Side-chain preferences of a minibinder against mouse CD22

The starting design is a 67-residue minibinder that lays a strand and a helix against the Ig-like V-type domain of mouse CD22, a B-cell receptor. All structures here are computed, and every outcome comes from comparing predicted interfaces, with nothing measured.

Target sequence: SANDWTVDHPQTLFAWEGACIRIPCKYKTPLPKARLDNILLFQNYEFDKATKKFTGTVLYNATKTEKDPESELYLSKQGRVTFLGNRIDNCTLKIHPIRANDSGNLGLRMTAGTERWMEPIHLNVSE

Starting binder sequence: MELLFKEEDGDYVFELVRDKDGSLVLYYSNKKTGKFFAGEEIPKKDYKDPKKAFQKMKKRNLKLLNQ

The binder's fourth strand runs along the target, making main-chain hydrogen bonds from Ala38 to target Phe14, from Gly39 to target Arg22 and from Glu41 to target Cys20. Binder Asp19, Asp21 and Glu41 all form salt bridges with that arginine, and Glu41 also pairs with target Lys94. Nearby, binder Phe36 rests on target Pro10, Leu13 and Pro24, while the helix brings Asn61, Leu64 and Leu65 up to target Trp16. All substitutions are in the binder, and each candidate is built on and compared with the incumbent, the best design so far.

1. Val25→Gln/Ala38→Tyr. Val25, in the third strand, lies against target Arg22, and Ala38 tucks against target Leu13 and Ile21. The candidate ranks far worse than the start. It has no reliable pose from which to read new contacts. A tyrosine may be too large for the space the alanine occupied, and glutamine may replace valine's compact nonpolar surface poorly, but the two effects cannot be separated.

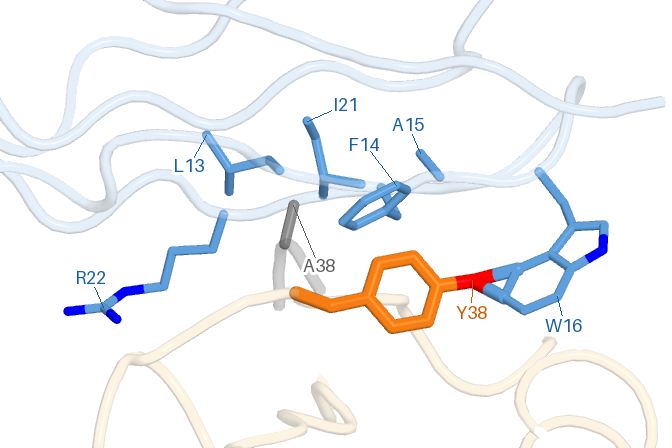
Ala38→Tyr beside target Leu13, Phe14 and Ile21, with the old side chain in gray, the new one in orange and target residues in blue. Each close-up shows one of several predicted models, with close polar atoms joined by dashes; a bond that most other predictions lack is treated as absent in the text.

2. Asp21→Gln/Lys35→Val. Both are loop positions: Asp21 pairs with target Arg22, and Lys35 leans on target Phe14. Predicted affinity decreases, and the start remains the incumbent. The binder cannot be placed with confidence. Neutralizing a partner of the arginine could be responsible, as could shortening the side chain that reaches the phenylalanine.

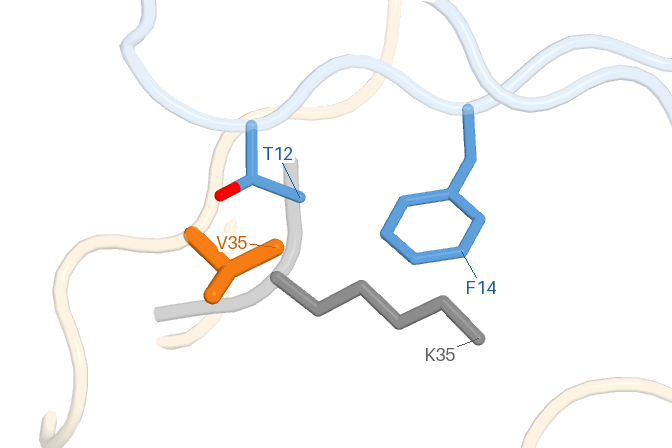
Lys35→Val with target Thr12 and Phe14.

3. Asp21→Glu/Glu41→Asp. Both original acids form salt bridges with target Arg22, and Glu41 also engages target Cys20 and Lys94. This pair ranks worse and is dropped. The pose is uncertain, but since the charges are preserved, reach and geometry are the likely issue. An aspartate at 41 might be too short to serve both basic residues, although the longer acid at 21 may also contribute.

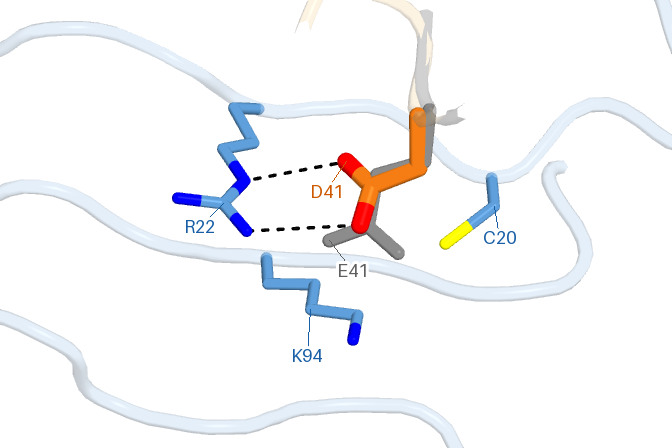
Glu41→Asp with target Cys20, Arg22 and Lys94.

4. Val25→Ala. This trims the third-strand side chain that rests against target Arg22. The result is a large decrease in predicted affinity, with no dependable pose. Here the loss belongs to a single position. Valine's branched side chain probably supports the arginine, and it also favors strand conformation more than alanine does. Either role could have suffered with the earlier glutamine too.

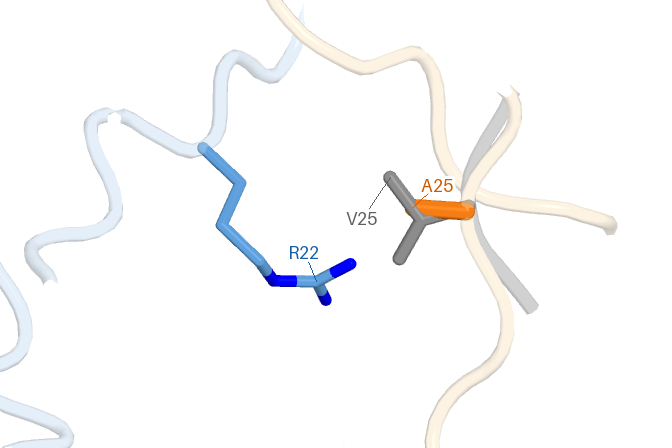
Val25→Ala next to target Arg22.

5. Ala38→Gly. The alanine touches target Leu13 and Ile21 and shares a main-chain hydrogen bond with target Phe14. The candidate ranks better and becomes the incumbent. Glycine only grazes the target, but the binder shifts: Tyr28 now bonds to the backbone of target Phe14, Arg60 gains a backbone hydrogen bond with target Trp16, and Leu64 reaches Phe14, while Phe36 eases off target Pro10. Removing the methyl group seems to let the binder settle differently, which would fit the poor showing of the candidate with tyrosine here.

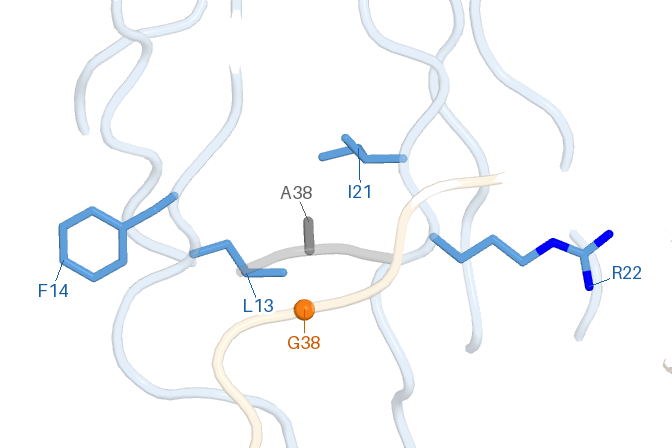
Ala38→Gly among target Leu13, Phe14, Ile21 and Arg22.

6. Phe36→Tyr. In the shifted pose, this loop residue only brushes target Pro10. Predicted affinity is essentially unchanged, so the incumbent keeps phenylalanine. The tyrosine makes glancing contact with target Pro10 and Pro24, and its added hydroxyl apparently finds nothing useful to do.

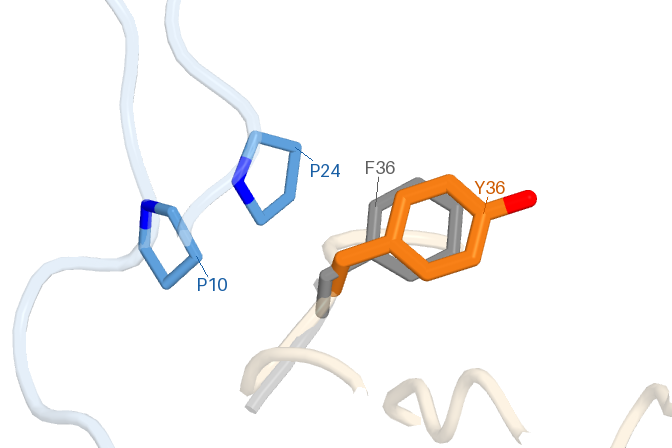
Phe36→Tyr near target Pro10 and Pro24.

7. Phe37→Leu. At the beginning of the fourth strand, Phe37 sits against target Phe14. Predicted affinity increases, and leucine is carried forward with Gly38. It keeps the side-chain contact and adds a main-chain hydrogen bond to Phe14, while binder Phe36 returns to target Pro10. The smaller side chain plausibly lets the two backbones approach closely enough to pair.

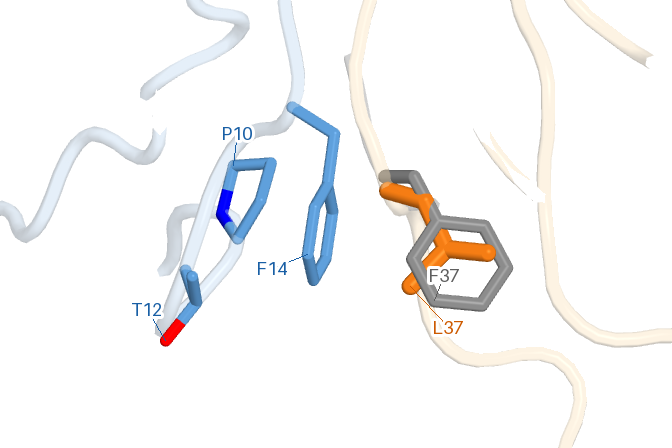
Phe37→Leu with target Pro10, Thr12 and Phe14.

8. Ser23→Ile/Gly39→Ala. Ser23, in the third strand, hydrogen-bonds to target Arg22, and Gly39 pairs with the same residue's backbone. This candidate ranks far better, and both substitutions are kept. Ala39 retains the main-chain bond, Ile23 hardly reaches the arginine, and binder Asp21 loses its salt bridge, so the contacts do not explain the gain. Both new residues suit a strand better than those they replace and may steady the sheet, but neither can be credited alone.

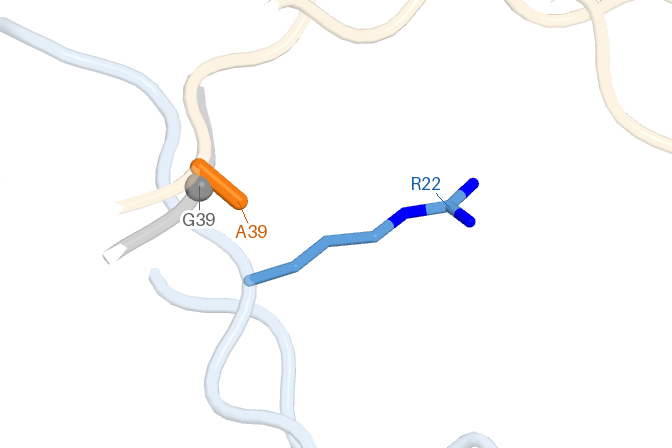
Gly39→Ala alongside target Arg22.

9. Leu64→Trp. From the helix, Leu64 covers target Phe14, Ala15 and Trp16. Predicted affinity decreases sharply, and leucine stays. No trustworthy pose emerges. The likeliest reading is that leucine already fills the available space, so an indole cannot fit without pushing the helix away.

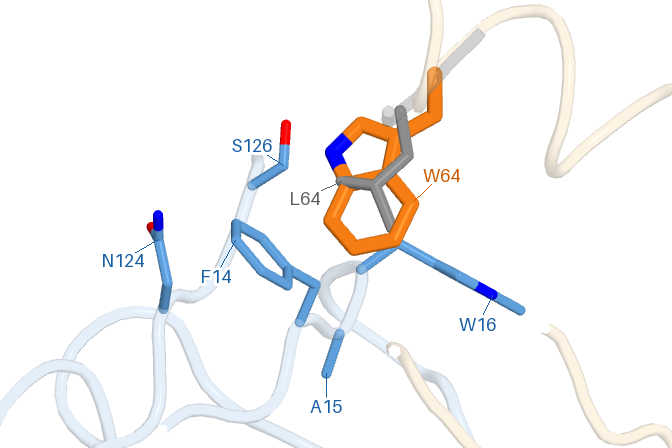
Leu64→Trp with target Phe14, Ala15, Trp16, Asn124 and Ser126.

10. Leu37→Gly/Glu41→Lys. These lie at opposite ends of the pairing strand, Leu37 on target Phe14 and Glu41 against target Cys20, Arg22 and Lys94. The combination ranks far worse, and its placement on the target is unresolved. Lysine would put a positive charge beside two others, while glycine would remove a packing side chain and loosen the strand. Either could account for the loss.

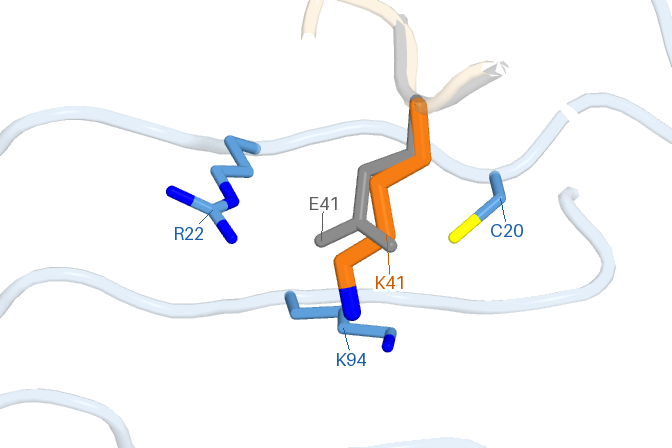
Glu41→Lys, overlaid on the incumbent's pose, with target Cys20, Arg22 and Lys94.

11. Glu40→His. This fourth-strand glutamate rests against target Ala19. The candidate ranks far worse than the incumbent. Histidine bonds to the backbone of target Phe14 and contacts target Trp16 and Ile21, and binder Ala39 and Met57 gain contacts as well. However, binder Tyr28 loses its own bond to the Phe14 backbone, and Phe36 comes off target Pro10 and Leu13. The new interactions seem to come at the expense of a more favorable arrangement.

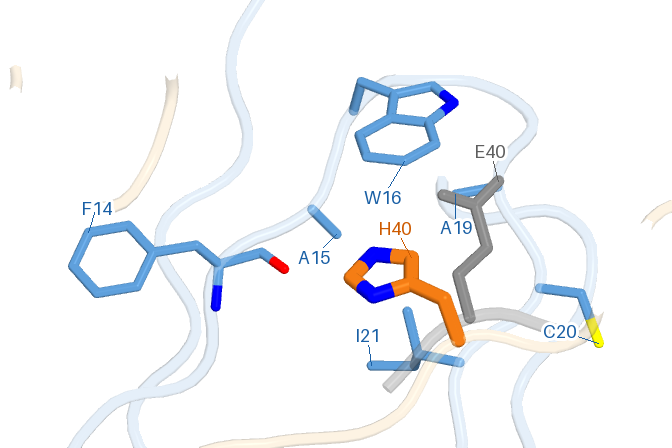
Glu40→His among target Phe14, Trp16, Ala19 and Ile21.

12. Leu64→Asp. An acid replaces the helix leucine that lies across target Phe14, Ala15 and Trp16. There is a steep decrease in predicted affinity, and the pose cannot be trusted. Burying a carboxylate against this nonpolar patch would be costly. Taken with the tryptophan result, this suggests that position 64 needs both hydrophobic character and moderate size.

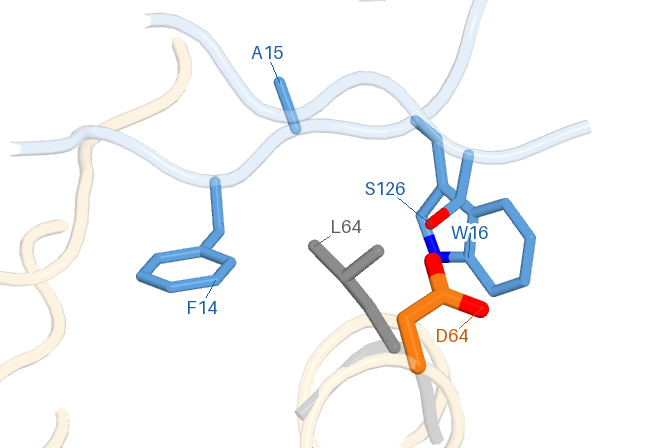
Leu64→Asp, overlaid on the incumbent's pose, with target Phe14, Ala15, Trp16 and Ser126.

13. Asn61→Arg. In the incumbent, this helix residue makes only marginal contact with target Trp16. The substitution ranks far worse and is discarded. Arginine does lie against the tryptophan, but the binder loses the Tyr28 bond to target Phe14, the Arg60 bond to Trp16 and the Leu64 contact with Phe14. These are the very interactions that arrived with Gly38, so the long side chain probably disturbs that seating.

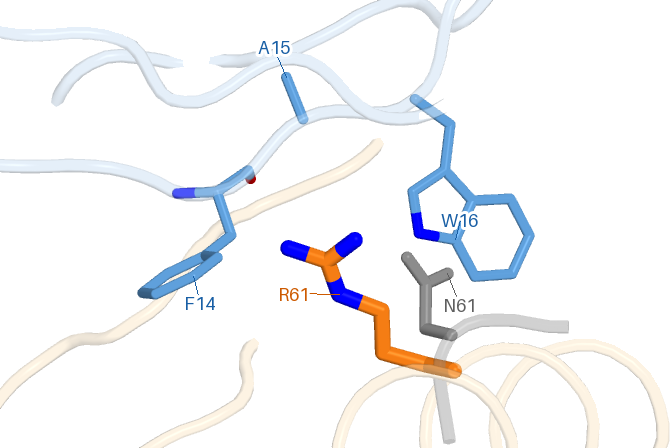
Asn61→Arg with target Phe14, Ala15 and Trp16.

14. Phe36→Ile. The loop phenylalanine now spans target Pro10, Leu13 and Pro24. Predicted affinity increases, making this the new incumbent. Isoleucine keeps only the Pro10 contact, while binder Ala39 now presses against target Arg22 as well as bonding to its backbone. A more compact residue in the loop may let the adjoining strand sit closer, even though it touches less of the target itself.

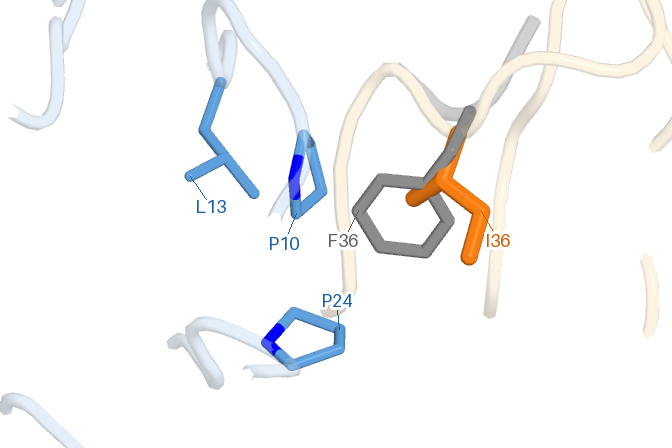
Phe36→Ile with target Pro10, Leu13 and Pro24.

15. Leu37→Lys. Leucine meets target Phe14 through both its side chain and its backbone. The two designs rank about level, and leucine is retained. Lysine preserves both interactions, although binder Tyr28 no longer rests against Phe14. Its methylene groups can presumably stand in for leucine, which suggests that backbone pairing and some aliphatic surface are enough here.

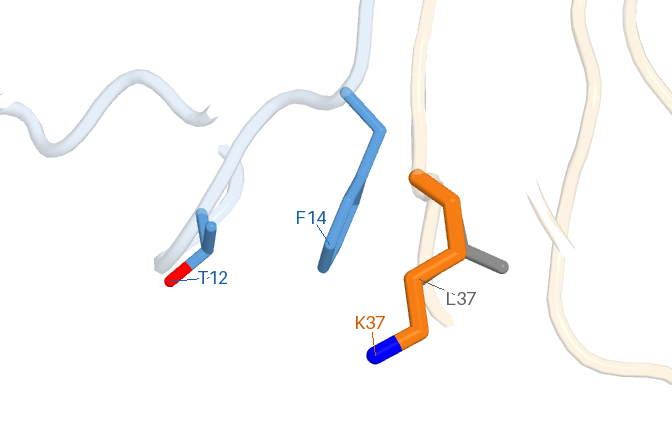
Leu37→Lys beside target Thr12 and Phe14.

16. Tyr28→Ser/Arg60→Lys. Tyr28, in the third strand, touches target Phe14 and bonds to its backbone, while Arg60, in the helix, lies against target Trp16 and makes a backbone hydrogen bond with it. Predicted affinity holds roughly steady, and the incumbent stands. Lysine reproduces the arginine's interactions, whereas serine has no lasting contact with the target. The tyrosine may therefore matter less than its contacts suggest, unless the lysine is offsetting its loss.

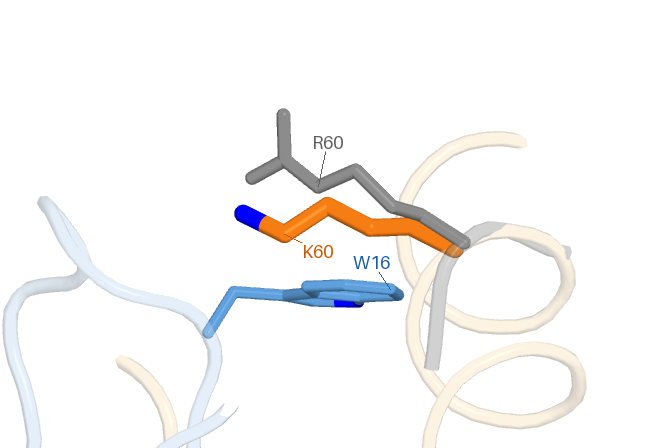
Arg60→Lys next to target Trp16.

The best design overall is candidate 14, which carries Ser23→Ile/Phe36→Ile/Phe37→Leu/Ala38→Gly/Gly39→Ala. It ranks far better than the start, and its interface is predicted with confidence.

Final binder sequence: MELLFKEEDGDYVFELVRDKDGILVLYYSNKKTGKILGAEEIPKKDYKDPKKAFQKMKKRNLKLLNQ

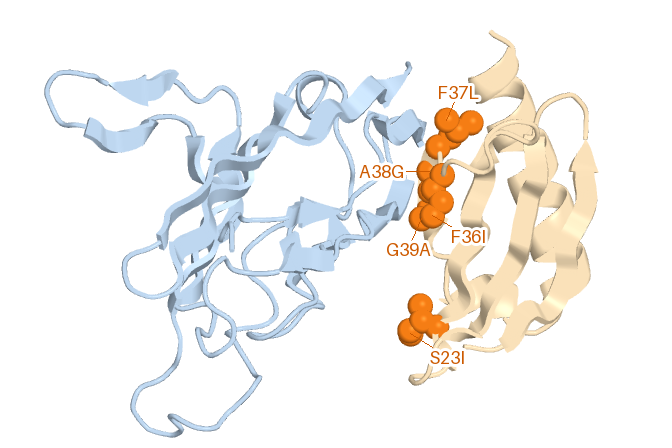
The final complex, with the target in pale blue, the binder in pale orange and the side chains that differ from the start as orange spheres.

Against this face of CD22, the predictions favor a binder strand that pairs with the backbone of target Phe14, Arg22 and Cys20, here through positions 37, 39 and 41. Modest side chains suit this stretch: glycine at 38, leucine or lysine in place of phenylalanine at 37, and isoleucine in place of an aromatic ring at 36. Ala39 and Ile23 are favored as a pair.

Around target Arg22, the preferred arrangement has binder Val25 for packing and Asp19 and Glu41 for charge, with the glutamate also reaching target Lys94. The best design does without the Asp21 salt bridge. Trimming Val25 is strongly disfavored, and shortening Glu41 or reversing its charge looks risky, although each was tried only alongside another substitution.

Over target Phe14, Ala15 and Trp16, the predictions favor a medium-sized hydrophobic residue at binder position 64, with Leu65 beside it and arginine or lysine at 60. They argue against tryptophan or aspartate at 64, and against histidine at 40 or arginine at 61, both of which gain contact with Trp16 while disrupting interactions elsewhere in the interface.